# A nanobody against a Bacillaceae DUF1871 protein

The target is a DUF1871 domain-containing protein from Bacillaceae.

Target sequence: MDKTVKLNIELGGILREWDPFAVGSDFYDTESADAIYAVHQLDDADQLAARIKEIYEFSFDAELSFENCRPIAVRLLQVKHHSACEL

Starting nanobody, numbered sequentially rather than by an antibody scheme: QVQLQESGGGSVQAGGSLTLSCAASGYTSSIRAYGWFRQAPGKENEGVAAIFTRNGRTTYADSVKGRFTISRDNAKDTVYLRMNSLKPEDTAIYYCASADIGKSPGALFQYWGQGTQVTVSS

Predicted structure:
Amino acid sequence: MDKTVKLNIELGGILREWDPFAVGSDFYDTESADAIYAVHQLDDADQLAARIKEIYEFSFDAELSFENCRPIAVRLLQVKHHSACEL
Amino acid sequence: QVQLQESGGGSVQAGGSLTLSCAASGYTSSIRAYGWFRQAPGKENEGVAAIFTRNGRTTYADSVKGRFTISRDNAKDTVYLRMNSLKPEDTAIYYCASADIGKSPGALFQYWGQGTQVTVSS
Repeated sequence: MDKTVKLNIELGGILREWDPFAVGSDFYDTESADAIYAVHQLDDADQLAARIKEIYEFSFDAELSFENCRPIAVRLLQVKHHSACEL
Repeated sequence: QVQLQESGGGSVQAGGSLTLSCAASGYTSSIRAYGWFRQAPGKENEGVAAIFTRNGRTTYADSVKGRFTISRDNAKDTVYLRMNSLKPEDTAIYYCASADIGKSPGALFQYWGQGTQVTVSS
């Protein structure tokens, strides 16, 4: 299995655990895909958290605090950086 | 301040189709999303499909993707769930729900209908 595919599967699993609007874990497929793309583009936790906030708020037309988004951003980046070290 | 009324439930053989309707009344201009949820006997309530009013985006539970379609008639404040290729495991009470501009901590969907029974026999 390709390294990038393995990483994306792990990131997707983490994002599926996150249900910030309590609508059900299956309801975020588009947002999860956009968030995974953002993980590949950003290495700063605050920048990633802000991007995740934008993605989810736009899709659901609802407020989601930066403080709610930062922990998931940190975890996603930890996974990305750990994956790079396991070569 | 939003009332939701489901209709269109009933019994159908496996492989059949049904379309559920949900009529919204009250302060419907504040509705941001409509959802369909279902609860089978002895199971937890689960999300089935949602449609967002700003951009018309839809999303579906994995178990119904490709078989169910949510749609909306904005002029009538009505949301539909067309269910094709029904299976016995789709048997449940189906609830319409809506999400409002207003916020409270927790769940996005705050208004709920009374439910309509769907029964799929093998």

Every structure and every effect on binding described here is a computed prediction, not a measurement.

## The three CDR loops

The first trial changes binder Arg32 to Asp in CDR1. The starting design has no reliable placement on the target, so we cannot say what the arginine touches. The variant's predicted affinity sinks below that of the start, which remains the working design. Its placement is also uncertain, leaving the cost of this charge reversal unexplained.

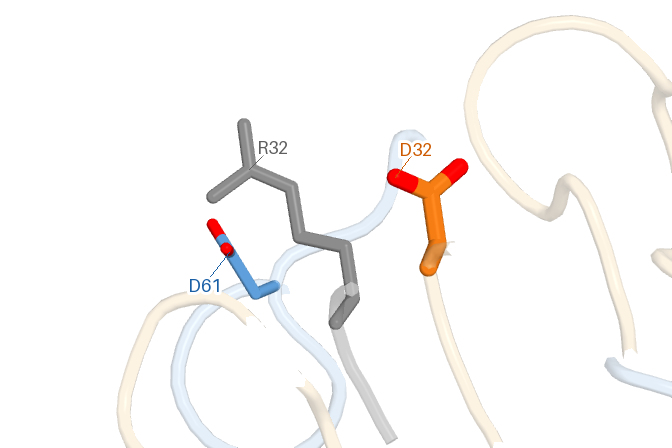
Binder Arg32 to Asp near target Asp61, with the old side chain gray, the new one orange and the target blue. The close-ups each come from a single predicted structure, whose polar contacts are dashed; a bond that most other predictions lack is treated as absent in the text.

Next comes Lys103 to Arg in the binder's CDR3, again with no known partner. With this substitution, the binder is expected to hold the target about as before. The positive charge is conserved, no definite pose emerges, and the lysine stays.

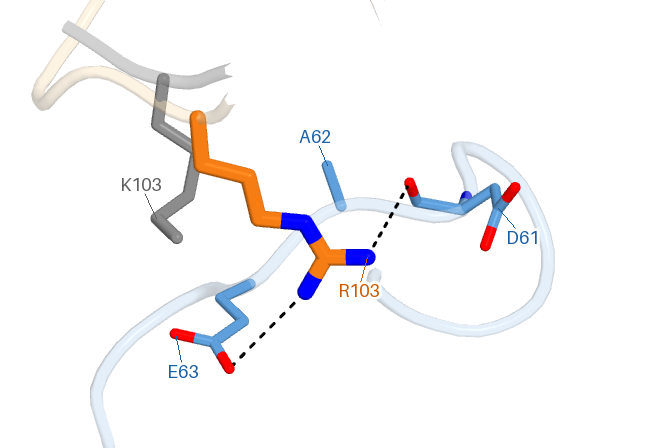
Binder Lys103 to Arg, with target Asp61, Ala62 and Glu63.

The third trial returns to CDR1 with Arg32 to Leu, which is predicted to weaken binding. The complex is still ill defined. An acidic and a hydrophobic replacement have now both lost ground, hinting that the arginine's charge or reach is useful.

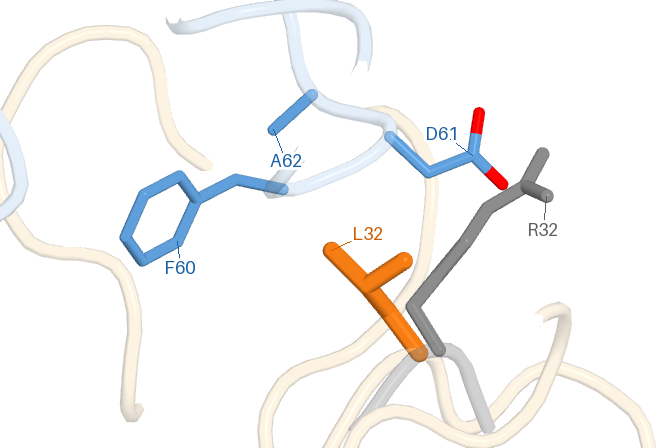
Binder Arg32 to Leu, with target Phe60, Asp61 and Ala62.

In CDR2, Ala50 to Gly and Phe52 to Tyr come together, neither original residue having contacts we can trust. The pair lowers the computed affinity. One substitution removes a methyl and the other adds a hydroxyl, but this trial cannot separate their effects.

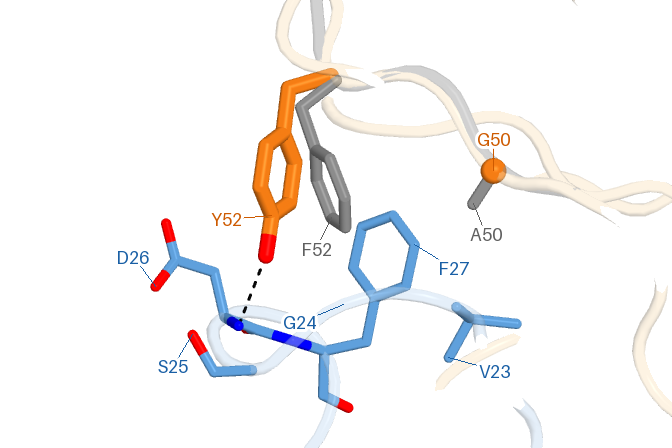
Binder Ala50 to Gly and Phe52 to Tyr beside target Val23 through Phe27, with the old binder laid onto the new pose.

Grafting Asn55 to Phe, another CDR2 substitution, onto the working design leaves its modelled grip about unchanged. The added aromatic surface does not settle the binder on a site, and the asparagine is retained.

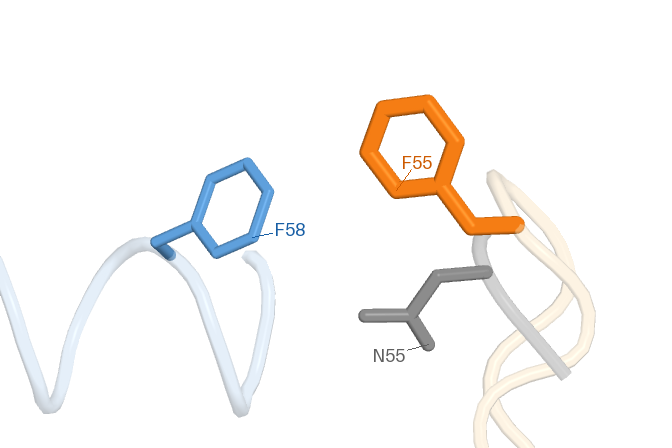
Binder Asn55 to Phe, with target Phe58.

Gly106 to Arg puts a long, charged side chain into CDR3 where there was none. The variant's predicted affinity stays roughly level with the working design. There is still no dependable interface to inspect, and the glycine remains.

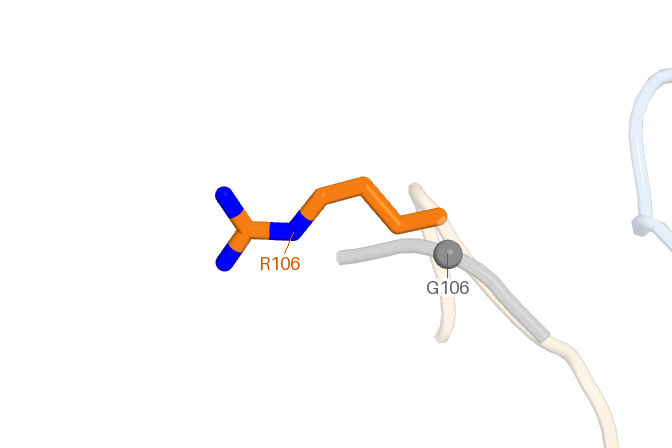
Binder Gly106 to Arg, with no target residue close enough to draw.

Binder Phe52 to Tyr is now tried alone. With the extra hydroxyl, the binder is expected to bind more loosely. The tyrosine is thus unfavorable even without the glycine at position 50, although the uncertain pose cannot tell us why.

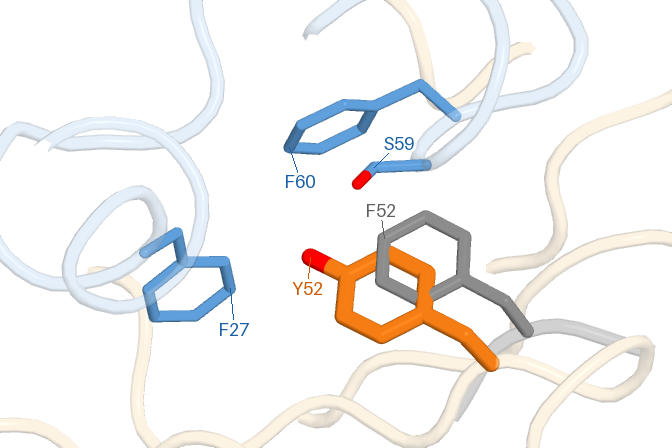
Binder Phe52 to Tyr, with target Phe27, Ser59 and Phe60.

## The CDR2 hairpin

The next substitution is Arg57 to Tyr, still on the starting design with its undefined contacts. It strengthens predicted binding and enters the working design. We now have a credible pose, in which binder Tyr57 lies against target Thr30, Glu31 and Ser59 and hydrogen bonds to Glu31. A rigid ring with a polar tip plausibly fits these helical residues better than a flexible arginine does.

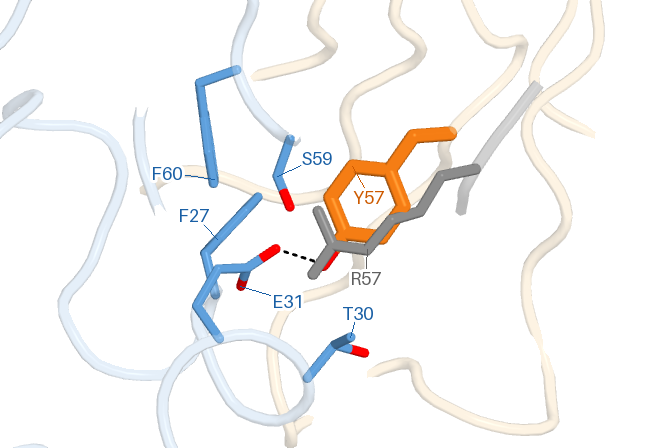
Binder Arg57 to Tyr, with target Thr30, Glu31, Ser59 and Phe60.

Binder Phe52 to Ile replaces a ring that rests on target Phe60. Computed affinity drops sharply, and the variant can no longer be placed with confidence. With the loops as they stand, the pose may depend on that aromatic contact, so the working design keeps Phe52.

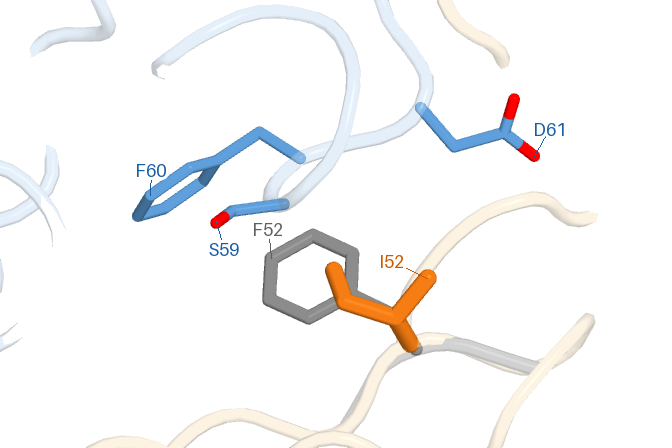
Binder Phe52 to Ile, laid onto the earlier pose beside target Ser59, Phe60 and Asp61.

Binder Arg54 leans against target Asp61. Introducing Arg54 to Phe greatly loosens the modelled grip, and the pose becomes uncertain. A carboxylate is a natural partner for arginine and a poor one for a phenyl ring, which probably accounts for the loss.

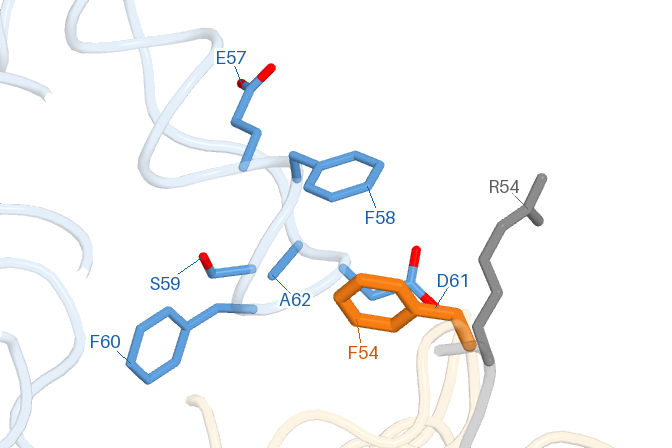
Binder Arg54 to Phe, laid onto the earlier pose beside target Glu57 through Ala62.

## CDR3 and its neighbouring loops

Ile101 to Pro and Ala107 to Pro are made together in CDR3. Ile101 has no consistent target contact, while Ala107 only grazes target Phe21 and Ala22. The variant's predicted affinity rises above the working design's, and both prolines are carried forward. Pro107 sits against target Ala22, whereas Pro101 still lacks a steady partner. Between them, binder Gly102 gains a main-chain hydrogen bond with target Glu63, and binder Ser104 meets target Leu64. Proline restricts the backbone and may hold the loop in a useful shape, but neither substitution can be credited alone.

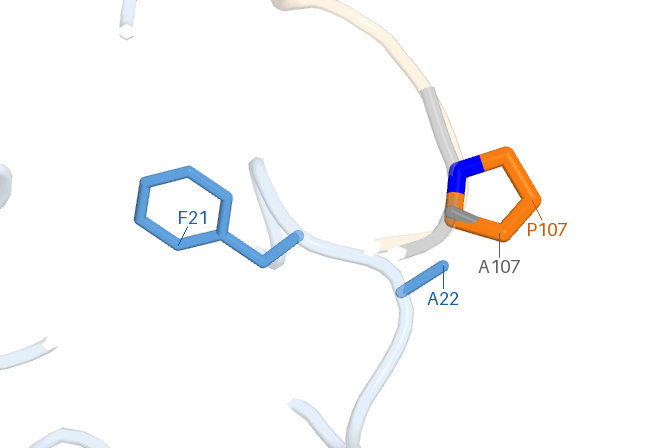
Binder Ala107 to Pro, with target Phe21 and Ala22.

Binder Leu108 to Val alters a residue that nestles against target Phe21 and Val23 and shares a backbone hydrogen bond with Phe21. With valine in place, the binder is predicted to bind far more loosely and has no clear pose. Valine is shorter and branches next to the backbone, so it may fail to reach this hydrophobic patch.

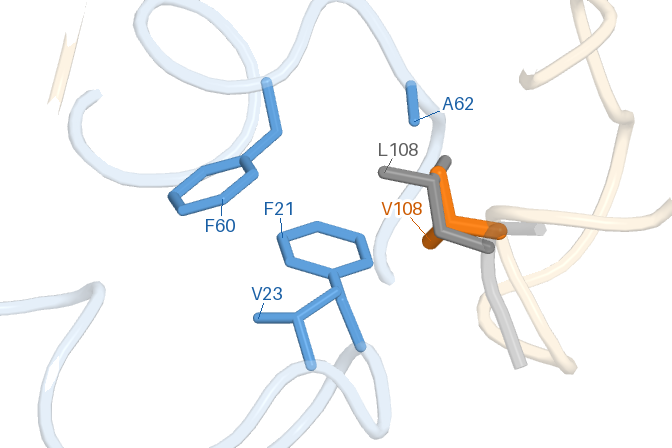
Binder Leu108 to Val, with target Phe21, Val23, Phe60 and Ala62.

Binder Phe52 to Ile is tried again, now alongside the prolines, with the old ring still resting on target Phe60. The substitution strengthens predicted binding and is kept. Ile52 preserves the Phe60 contact, binder Tyr57 and Thr59 join it there, and binder Asn55 hydrogen bonds to the backbone of target Ser59. CDR3 gives up its recent Gly102 and Ser104 contacts, along with the packing of Leu108 against target Phe21. The smaller side chain may let CDR2 close around Phe60, but apparently only once the altered CDR3 supports the pose, since the same substitution fares so badly without the prolines.

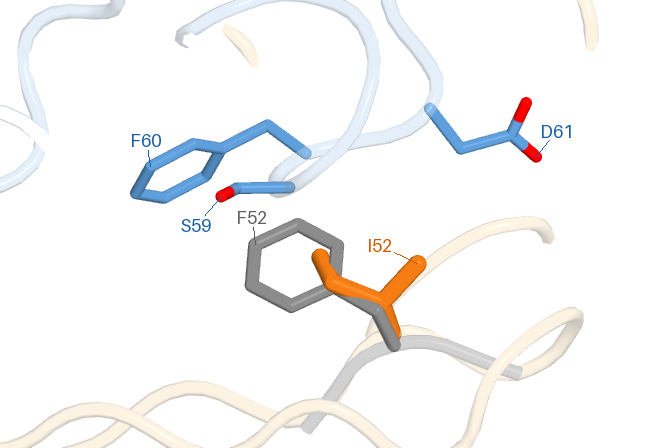
Binder Phe52 to Ile, with target Ser59, Phe60 and Asp61.

The following trial combines Gly106 to Val with Leu108 to Pro in CDR3. Gly106 brushes target Pro20 and Phe21, while Leu108 contacts target Val23 and keeps its backbone bond to Phe21. Together they severely weaken computed affinity, and the placement becomes unreliable. Proline has no amide hydrogen to donate, which could break that bond, but the valine may also be responsible.

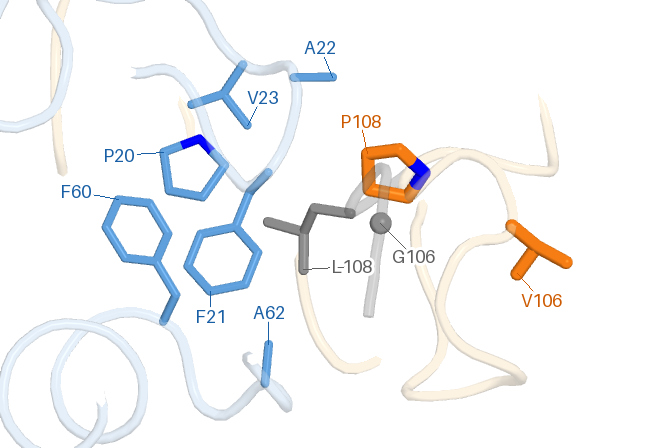
Binder Gly106 to Val and Leu108 to Pro, laid onto the earlier pose beside target Pro20 through Val23.

Gly106 to Lys changes only the binder residue that skims target Pro20 and Phe21. Grafted onto the working design, it loosens the predicted grip drastically and leaves no trustworthy pose. The docked loop may need glycine's small size or backbone freedom. Arginine here is neutral in the starting design, perhaps because that design has no settled fit to disturb.

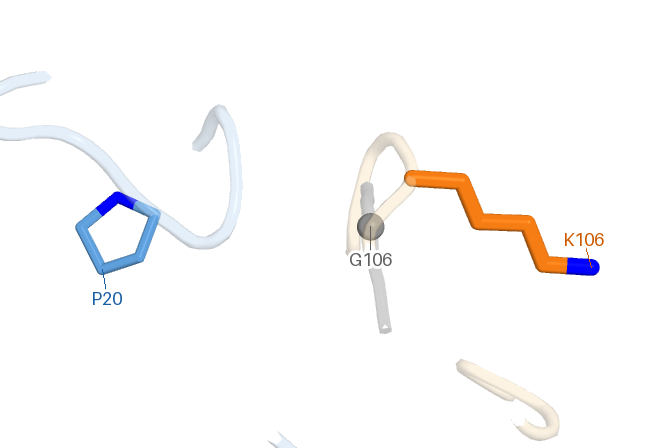
Binder Gly106 to Lys, with target Pro20.

In CDR1, Ser29 to Gly trims a residue with no persistent target contact. The variant's modelled affinity climbs, and it becomes the working design. Gly29 makes no steady contact either, although binder Lys103 now reaches target Ala62. Any effect is presumably indirect, and the contacts do not really explain it.

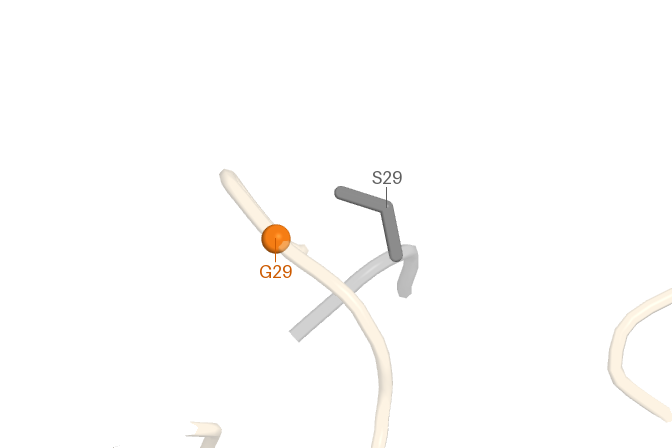
Binder Ser29 to Gly, with no target residue near enough to show.

## CDR2 against the target's helices

Binder Tyr57 to Val is paired with Ser104 to Arg in CDR3. The tyrosine lies against target Glu31, Ser59 and Phe60 and hydrogen bonds to Glu31, while the serine only just reaches target Glu63. With both substitutions, the binder is expected to bind more loosely. Val57 has no stable contact, and Arg104 merely grazes Glu63. Hydrogen bonds to the target backbone also disappear, from binder Asn55 to Phe58 and Ser59 and from binder Thr59 to Phe27. The pattern suggests that the missing ring matters, though the two substitutions are not separated.

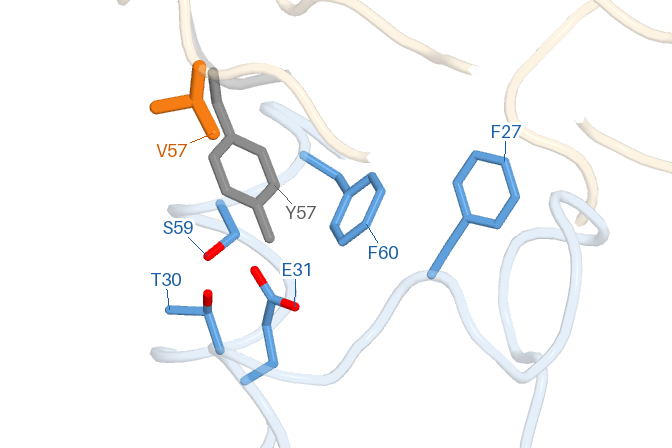
Binder Tyr57 to Val, with target Phe27, Glu31, Ser59 and Phe60.

Binder Tyr57 to Asn, on its own, offers the same three target residues a small polar side chain. It weakens predicted binding. Asn57 makes only glancing contact with target Ser59, and separating the like charges of binder Lys65 and target Arg16 does not compensate. Polarity alone seems insufficient without tyrosine's length and flat surface.

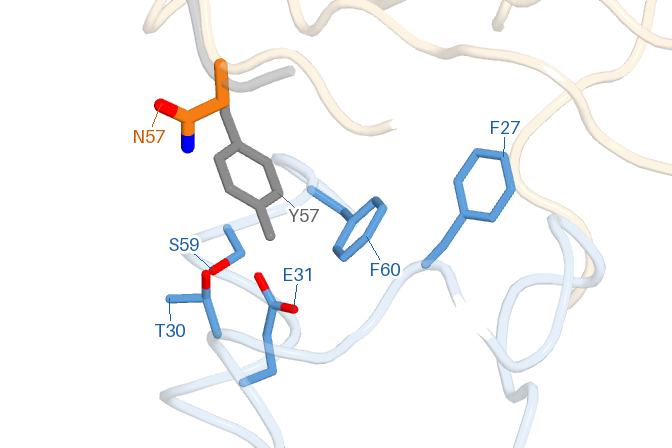
Binder Tyr57 to Asn, with target Thr30, Glu31, Ser59 and Phe60.

Binder Asn55 to Asp alters the amide that hydrogen bonds to the backbone of target Phe58 and Ser59. Computed affinity falls steeply, and no convincing pose remains. Aspartate has nearly the same shape but cannot donate to backbone carbonyls, and it brings negative charge to an already acidic surface. Phenylalanine is probably tolerated here in the starting design because those bonds are not yet established.

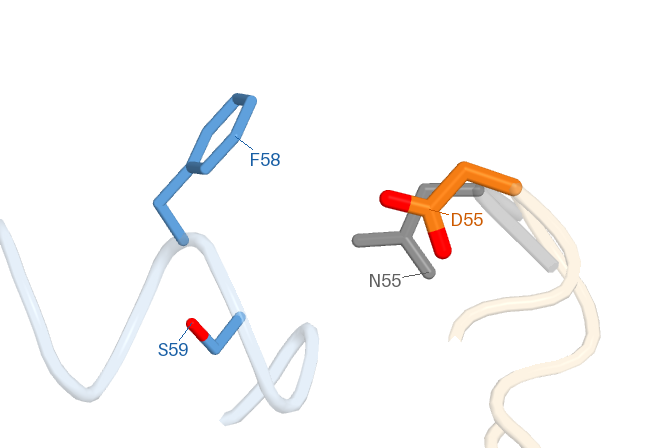
Binder Asn55 to Asp, laid onto the earlier pose beside target Phe58 and Ser59.

## The assembled interface

The best design carries Ser29 to Gly, Phe52 to Ile, Arg57 to Tyr, Ile101 to Pro and Ala107 to Pro. It is predicted to bind far better than the start, through a confidently modelled interface.

Final sequence: QVQLQESGGGSVQAGGSLTLSCAASGYTGSIRAYGWFRQAPGKENEGVAAIITRNGYTTYADSVKGRFTISRDNAKDTVYLRMNSLKPEDTAIYYCASADPGKSPGPLFQYWGQGTQVTVSS

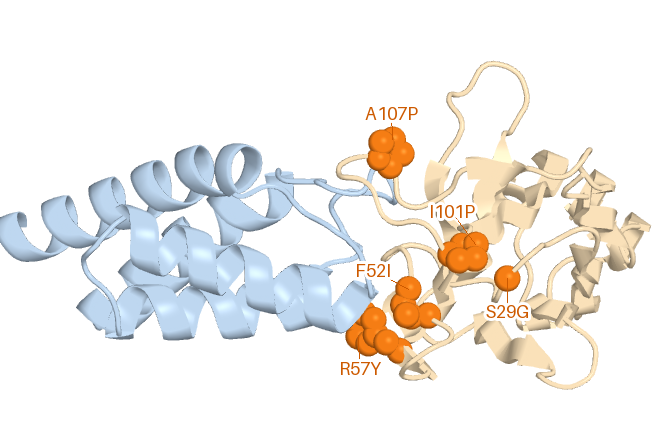
The final complex, with the target pale blue, the binder pale orange and side chains that differ from the start as orange spheres.

The predictions favor a binder that covers two hydrophobic patches and secures their edges with hydrogen bonds. Around target Phe60, CDR2 supplies Ile52, Thr59 and Tyr57, whose long aromatic side chain also reaches target Glu31, while binder Asn55 offers a neutral donor to the target backbone. Isoleucine at 52 is favored only with the CDR3 prolines present. On the target loop from Phe21 to Val23, binder Pro107 covers Ala22, and binder Leu108, Phe109 and Phe37 gather around Val23, with Leu108 also pairing backbone to backbone.

Charged contacts complete the site. Target Asp61 is met by binder Arg32, Arg54 and Lys103, the latter two forming salt bridges, so basic side chains appear preferable there. Framework Asp62 and Lys65 pair with target Arg16 and Asp29 respectively, though both also lie near like charges and neither is varied.

The predictions argue against removing the binder's arginines at 32 and 54, shortening Tyr57 or Leu108, making position 55 acidic, or adding bulk at Gly106 once the loop is seated.